# Substitutions in an antibody Fv against a DUF6894 protein

The target was a DUF6894 domain-containing protein from Sphingomonadaceae.

Target sequence: MGRYFFHLRDHTDEMLDPDGVELSGIVEACSVALEAARDTLSHDMKNGVLDLRYRIDVEHAVAGLVHSLPFKQAFSVIELD

Starting Fv, numbered sequentially along each chain: VH: EVQLVQSGAEVKKPGSSVKVSCKASGGIFSDYSISWVRQAPGQGLEWMGVIYPLYGTTNYAQKFQGRVTITADESTSTAYMELSSLRSEDTAVYYCARSHTPGIEPPYWGQGTLVTVSS VL: NFMLTQPHSVSESPGKTVTISCTRSSGSGLIPNVQWYQQRPGSAPTTVIYENSKRPSGVPDRFSGSIDSSSNSASLTISGLKTEDEADYYCQSREIIRNILVFGGGTKLTVL

The predicted pose of the binder on its target:
């Protein structure tokens, strides 16, 4: 259990999570990060854009950075060969 | 003591604009976000948008996109919400609300500002 | 993205206990950082619970908050009801990353 922060980052810029979320542990935090990435990508896709420049960095209040999820790793692409 | 004090009530004509202020005291102004929330008579709370004063970054509810502008002046610890092209259905009490301080302090609300839009 | 659903009204007698639910109605998953606000007629909202279960200074300990991840819900529980508790109650959360605040529709508590 603890507080986890979900920061949006690319190479140069960041939008820090000012509040964080109280979660049961890292497994739940990874699930939250995945859902948040997919939500963001879904909104972009409705506007015809797939912007994969970002990642979500998951920071535990005590342990620091515990997980990093690039947007391109939040989904799978299935194509015909 | 954390306190959010808003500007006084306003009566406006349709098609005009209103700018409501929200002066924060207590704490460090740049450490939290300021949201604007309105409440029409007999209705629930409706989020309009947010500003993060440290960076000037804003996000607006889709319903108000293009009509609302939220700004902040760190030197005076004051946030502003401007709503343009007013209509009668914009008659409401407009609140500013400050985010909680994680693990320490709750969110705080201003006293509200009644904006009446009538001819 | 997600919406928060509250019952339109609840009522209970003085001295009893009431629970007001707040349920995420779209998709599945967590309701992060739930706040509960009390609003008496003609007054601004005030915070009675923040960060799921924390009580601000000055709020009586008969107010408590909880979350239940298995049902995607949050609850405000008020024990030892008093007539002064009669008010509208709103739950609020946020979308992570986009930081959009999401409010429940509000619940009118009547103390009979």
């Amino acid at each position: 259990m603890g507080r986890y922060f979900f920061h949006l980052r690319d190479h140069t810029d960041e939008m820090l999570d000012p509040d964080g979320v109280e979660l049961s542990g890292i497994v739940e935090a990874c699930s939250v990060a995945l859902e948040a990435a997919r939500d963001t990508l879904s909104h972009d896709m409705k506007n015809g854009v797939l912007d994969l420049r970002y990642r979500i960095d998951v920071e535990h209040a005590v342990a620091g950075l515990v997980h990093s999820l690039p947007f391109k790793q939040a989904f799978s692409v299935i194509e015909l060969d | 003591e954390v306190q959010l004090v808003q500007s006084g009530a306003e009566v406006k004509k349709p098609g005009s604009s209103v700018k409501v202020s929200c002066k924060a005291s207590g704490g460090i102004f740049s450490d939290y976000s300021i949201s604007w929330v309105r409440q029409a008579p007999g209705q629930g709370l409706e989020w309009m948008g947010v500003i993060y004063p440290l960076y000037g970054t804003t996000n607006y509810a889709q319903k108000f996109q293009g009509r609302v502008t939220i700004t902040a002046d760190e030197s005076t610890s004051t946030a502003y919400m401007e709503l343009s092209s007013l209509r009668s259905e914009d008659t409401a009490v407009y609140y500013c609300a400050r985010s909680h301080t994680p693990g320490i302090e709750p969110p705080y609300w201003g006293q509200g500002t009644l904006v009446t839009v009538s001819s | 993205n997600f919406m928060l659903t509250q019952p339109h009204s609840v009522s209970e007698s003085p001295g009893k206990t009431v629970t007001i639910s707040c349920t995420r109605s779209s998709g599945s998953g967590l309701i992060p950082n739930v706040q509960w606000y009390q609003q008496r007629p003609g007054s601004a909202p005030t915070t009675v619970i923040y960060e799921n279960s924390k009580r601000p200074s000055g709020v009586p300990d008969r107010f408590s908050g909880s979350i239940d991840s298995s049902s995607n819900s949050a609850s405000l529980t008020i024990s030892g009801l008093k007539t002064e508790d009669e008010a509208d109650y709103y739950c609020q959360s946020r979308e992570i990353i986009r930081n959009i605040l999401v409010f429940g529709g509000g619940t009118k508590l009547t103390v009979l």

All structures and binding effects described here were computed, and none was measured.

## Step 1: VL position 94

Substituting R to G at VL position 94 caused a large predicted loss. R94, in CDR-L3, had formed salt bridges with target loop residues D17 and D19. Glycine offered no charge to pair with these acids, and the variant could not be placed reliably on the target. The starting Fv remained the working design.

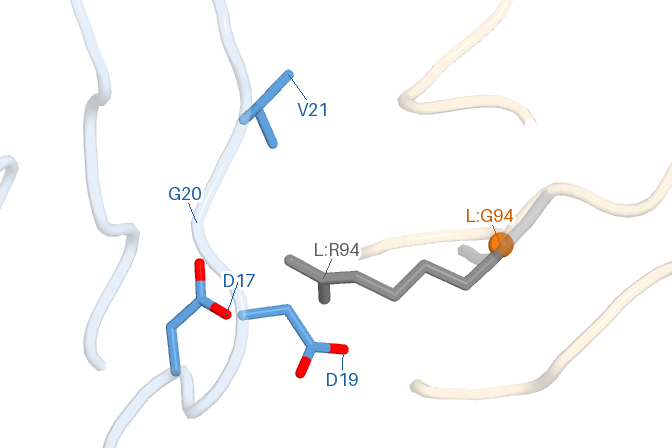
R to G at VL position 94, overlaid on the earlier pose, with the old side chain gray, the new residue orange and target D17, D19, G20 and V21 blue. Here and below, any dashes link polar atoms that lie close in one sampled model; the discussion ignores those that don't recur across predictions.

## Step 2: VH position 102

Predicted affinity was higher with P to G at VH position 102. The CDR-H3 proline had rested against target R3 and D19, whereas glycine hydrogen-bonded to R3 through its backbone. VH Y52 also engaged target D19, although VL R24 lost its salt bridge to target E35 and VL N33 its hydrogen bond to target G20. Removing the rigid ring may have let the loop settle more comfortably. G102 was carried forward.

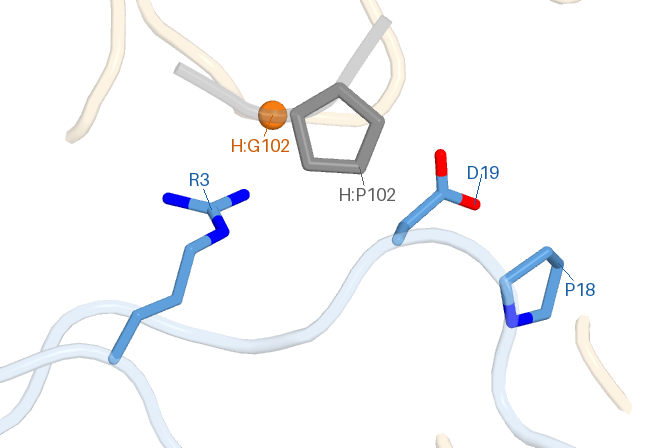
P to G at VH position 102, with target R3, P18 and D19.

## Step 3: VL position 32

P to V at VL position 32 brought a predicted gain. In the working design, this CDR-L1 proline had only grazed target V21, while valine packed against it, plausibly making a better hydrophobic match. VL L30 also met target E35, and VL N33 regained its bond to target G20, though VL R98 left target H43. The valine joined the working design.

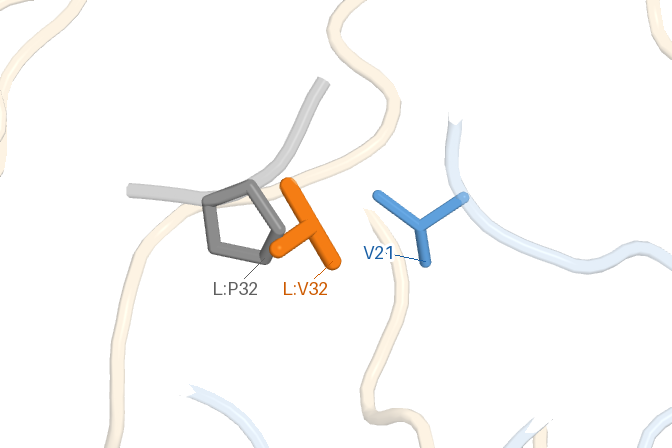
P to V at VL position 32, beside target V21.

## Step 4: VL position 33

With N to Y at VL position 33, predicted affinity was lower. Asparagine's hydrogen bond to the backbone of target G20 gave way to tyrosine packing against target V21. The ring may have been too bulky so close to the target backbone, and the substitution was dropped.

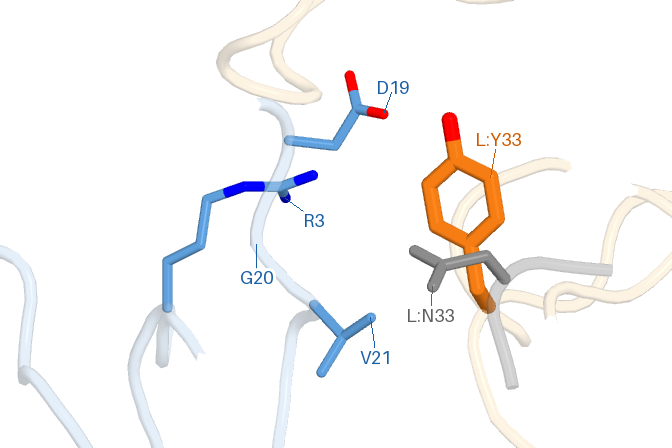
N to Y at VL position 33, with target R3, D19, G20 and V21.

## Step 5: VL position 28

S to R at VL position 28 left predicted affinity about the same. Serine had scarcely reached target D39. Arginine formed a salt bridge with target E35, packed against R38 and D39, and made a backbone hydrogen bond to D39. Repulsion from the positive target R38 may have cancelled these additions, and serine stayed.

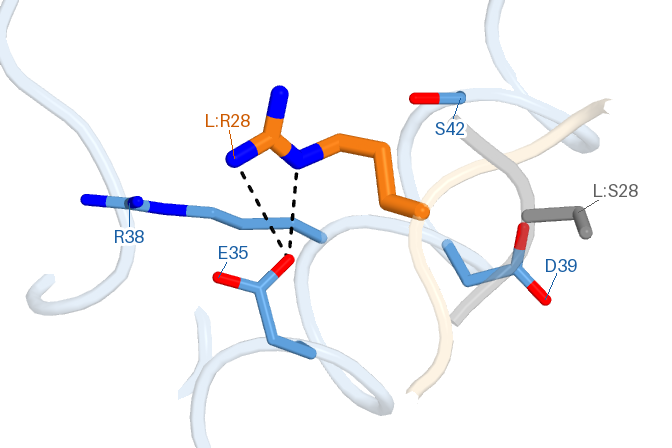
S to R at VL position 28, with target E35, R38, D39 and S42.

## Step 6: VL position 94

Exchanging R to K at VL position 94 made little predicted difference. Arginine had paired with target D17 and hydrogen-bonded to the G20 backbone. Lysine paired with target D19 instead, while VL V32 and N33 lost contacts. A positive charge near these acids seemed to matter more than its exact partner. R94 was retained.

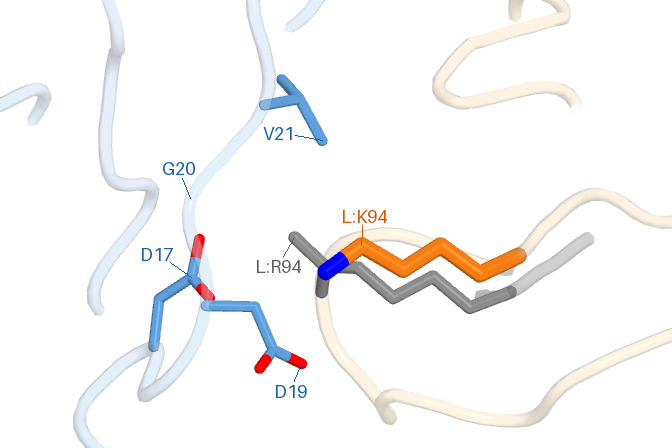
R to K at VL position 94, with target D17, D19, G20 and V21.

## Step 7: VH positions 55 and 102

Together, Y to F at VH position 55 and G to K at VH position 102 were predicted to be roughly neutral. Phenylalanine lay against target P18 as tyrosine had, and lysine kept the backbone hydrogen bond to target R3. Ring packing needed no hydroxyl, and the backbone bond needed no glycine. Neither substitution was kept.

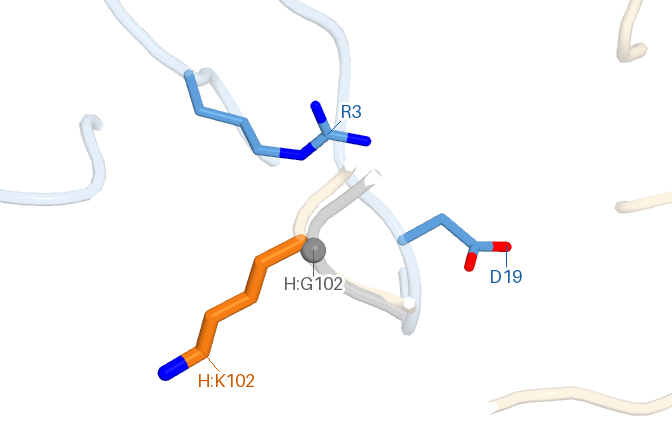
G to K at VH position 102, with target R3 and D19.

## Step 8: VL position 97

Predicted affinity held steady after I to V at VL position 97. Isoleucine had occupied a hydrophobic patch formed by target strand residues L8 and I56 and helix residue A36. The shorter valine lost A36 but still reached L8 and I56, which apparently sufficed. The working design kept I97.

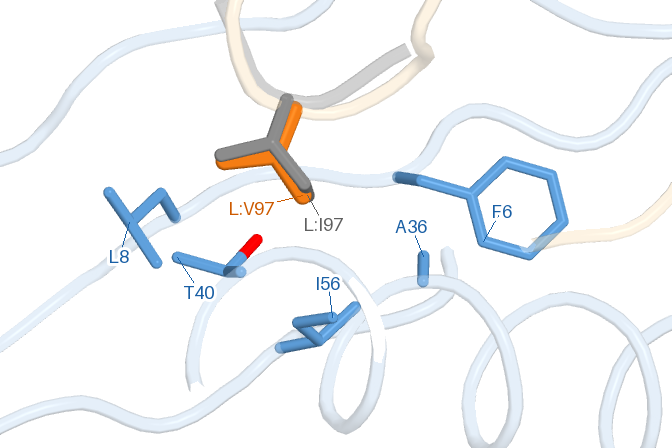
I to V at VL position 97, with target F6, L8, A36, T40 and I56.

## Step 9: VL position 97

I to F at VL position 97 produced a predicted loss. Phenylalanine preserved the packing against target L8, A36 and I56 and added F6, so the contacts alone did not explain the result. The patch may have accommodated branched aliphatic side chains more easily than a rigid ring. Isoleucine stayed.

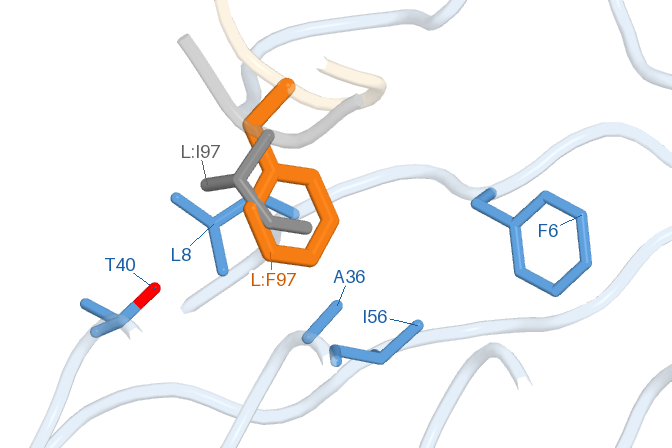
I to F at VL position 97, with target F6, L8, A36, T40 and I56.

## Step 10: VH position 102

G to E at VH position 102 gave no clear predicted change. The backbone hydrogen bond to target R3 persisted, as it had with lysine. Since opposite charges fared alike, the gain in step 2 probably came from removing proline more than from anything unique to glycine. G102 remained.

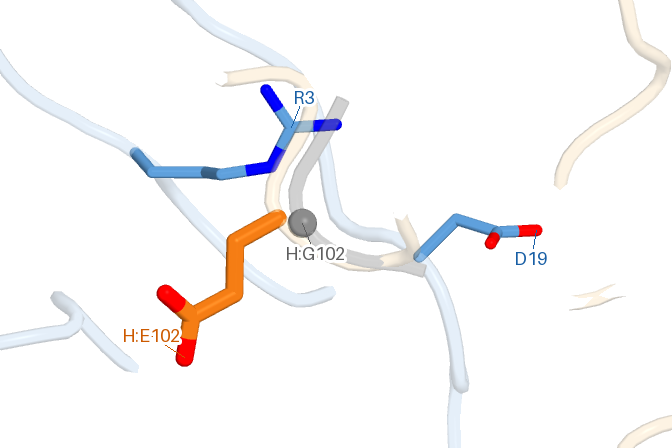
G to E at VH position 102, with target R3 and D19.

## Step 11: VH position 100

After H to Y at VH position 100, predicted affinity was essentially unchanged. Each ring only brushed target D19, suggesting that this CDR-H3 side chain contributed little in the current pose. Histidine was left in place.

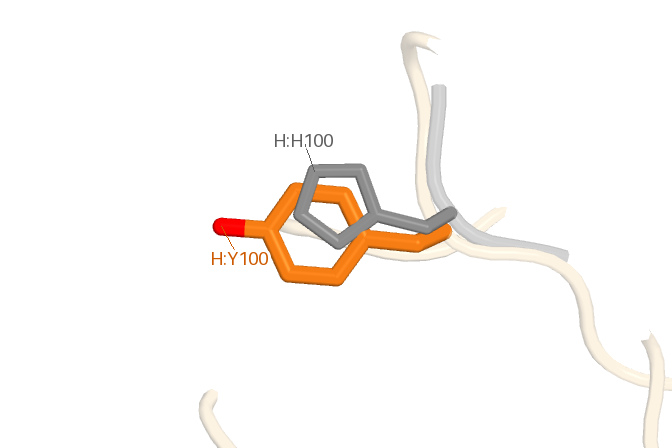
H to Y at VH position 100, with no target residue near enough to be drawn.

## Step 12: VL positions 96 and 99

Combining I to Y at VL position 96 with N to L at VL position 99 led to a large predicted loss. I96 had nestled against target F6 and V21, but tyrosine met target V32 instead. Leucine touched target P18 as asparagine had. VL N33 lost its hydrogen bond, while VL R98 gained a salt bridge to target D39. The displaced packing made tyrosine the likelier cause, though neither substitution was tested alone. Both were discarded.

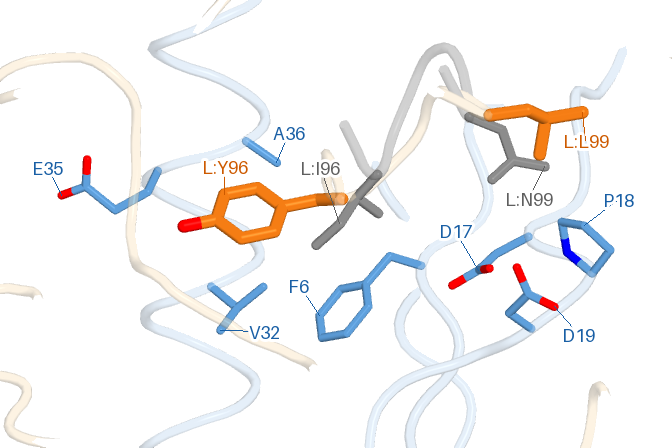
I to Y at VL position 96 and N to L at VL position 99, with target residues including F6, P18 and V32.

## Step 13: VL position 96

Predicted affinity was lower for I to T at VL position 96. Threonine kept target F6 but traded V21 for target V32 and A36, and the bond from VL N33 to target G20 disappeared. A smaller side chain bearing a hydroxyl was probably a poor match for this nonpolar surface. I96 was retained.

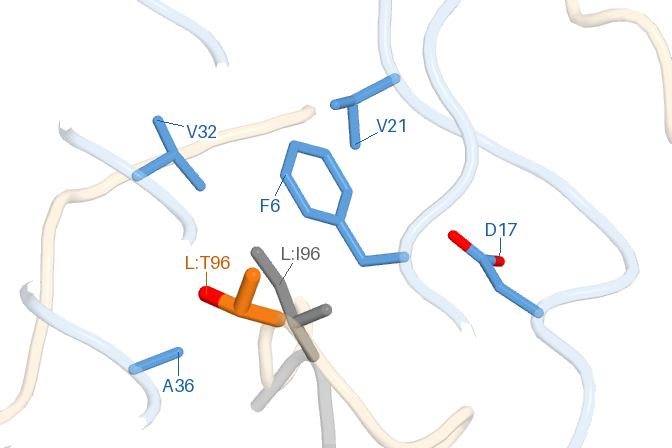
I to T at VL position 96, with target F6, D17, V21, V32 and A36.

## Step 14: VL positions 33 and 101

Pairing N to G at VL position 33 with L to Y at VL position 101 yielded a predicted gain. Glycine gave up the hydrogen bond to target G20 and only skimmed V21. Tyrosine hydrogen-bonded to target D19, where leucine had made no lasting contact. In CDR-L2, VL E51 now packed against target E22, and VL N52 bonded to that residue's backbone.

The smaller residue may have allowed a closer approach while tyrosine supplied a polar anchor, but their contributions could not be separated. Both entered the working design.

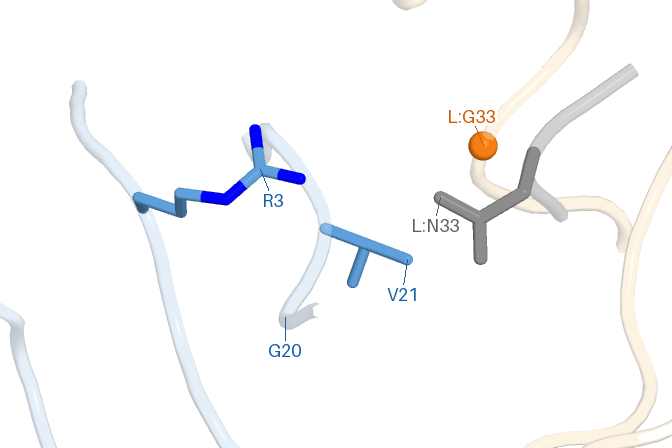
N to G at VL position 33, with target R3, G20 and V21.

## Step 15: VH positions 102 and 103

G to D at VH position 102, with G to E at VH position 103, left predicted affinity about level. G102 had bonded to target R3 and G103 had lightly touched it, but neither acid held a stable target contact. VH I104 gained packing against target E22, so the bond to R3 was perhaps either dispensable or compensated. The glycines stayed.

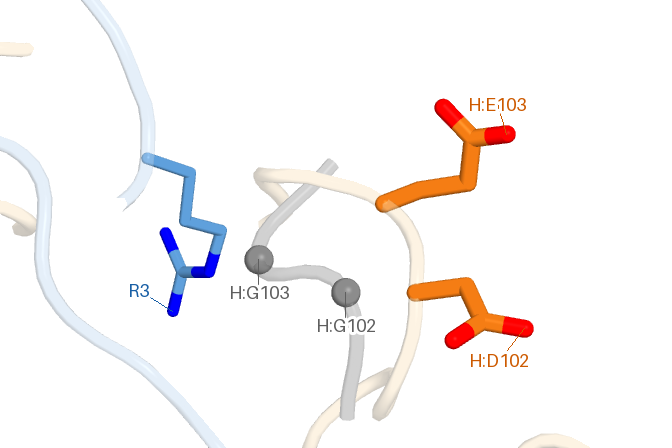
G to D at VH position 102 and G to E at VH position 103, with target R3.

## Step 16: VL position 94

With R to D at VL position 94, predicted affinity was far lower. Arginine's salt bridge to target D17, hydrogen bond to G20 and packing against V21 all vanished, as did the CDR-L2 contacts with target E22. Aspartate was probably too short to reach and was likely repelled by the acidic loop. It was not adopted.

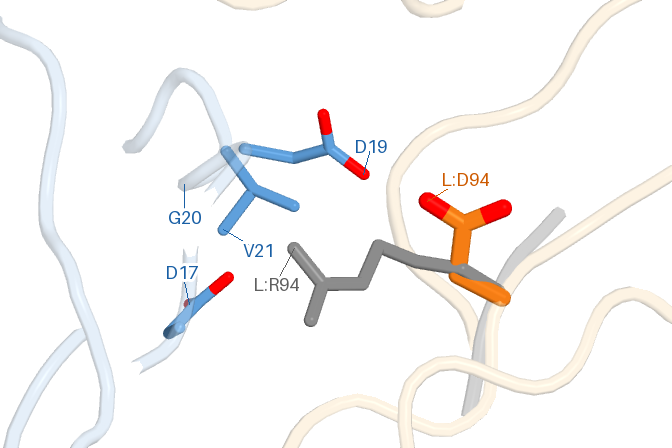
R to D at VL position 94, with target D17, D19, G20 and V21.

## Step 17: VL position 96

I to F at VL position 96 resulted in a large predicted loss. Phenylalanine touched target F6, V21 and V32 just as isoleucine had, so its own partners did not explain the drop. Elsewhere, VL V32 parted from target V32, and VL E51 and N52 from target E22. The larger ring may have wedged the neighbouring loops away. Isoleucine was kept.

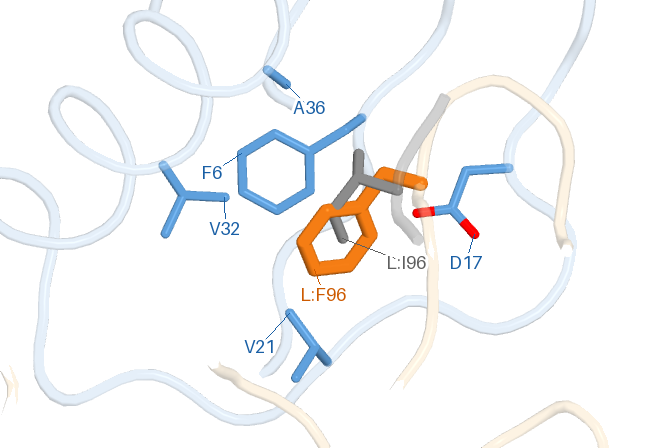
I to F at VL position 96, with target F6, D17, V21, V32 and A36.

## The resulting design

The best design overall came from step 14, with predicted affinity far higher than that of the start. It carried P to G at VH position 102 and, in VL, P to V at position 32, N to G at position 33 and L to Y at position 101. Its interface was modelled with confidence.

Final sequence: VH: EVQLVQSGAEVKKPGSSVKVSCKASGGIFSDYSISWVRQAPGQGLEWMGVIYPLYGTTNYAQKFQGRVTITADESTSTAYMELSSLRSEDTAVYYCARSHTGGIEPPYWGQGTLVTVSS VL: NFMLTQPHSVSESPGKTVTISCTRSSGSGLIVGVQWYQQRPGSAPTTVIYENSKRPSGVPDRFSGSIDSSSNSASLTISGLKTEDEADYYCQSREIIRNIYVFGGGTKLTVL

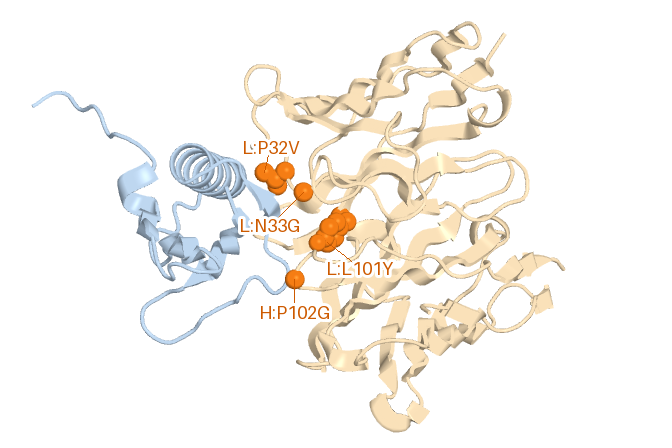
The whole final complex, with the target pale blue, the binder pale orange and side chains that differ from the start as orange spheres.

## What the predictions favored

CDR-L3 carried much of the modelled interface. Facing target D17 and D19, the predictions favored a positive side chain, arginine or lysine, at VL position 94. Tyrosines at VL position 101 and VH position 52 added hydrogen bonds to target D19.

On the hydrophobic surface between the target's strands and helix, they favored medium-sized aliphatic residues: isoleucine at VL position 96, isoleucine or valine at VL position 97, and valine at VL position 32. Glycine at VL position 33 was favored in combination with VL Y101. VH position 102 accepted glycine or charged residues.

The choices to avoid were glycine or an acid at VL position 94, aromatic rings at VL positions 33, 96 and 97, threonine at VL position 96, and proline at VL position 32 or VH position 102. Matching charge and size was a better guide to predicted affinity than simply adding contacts.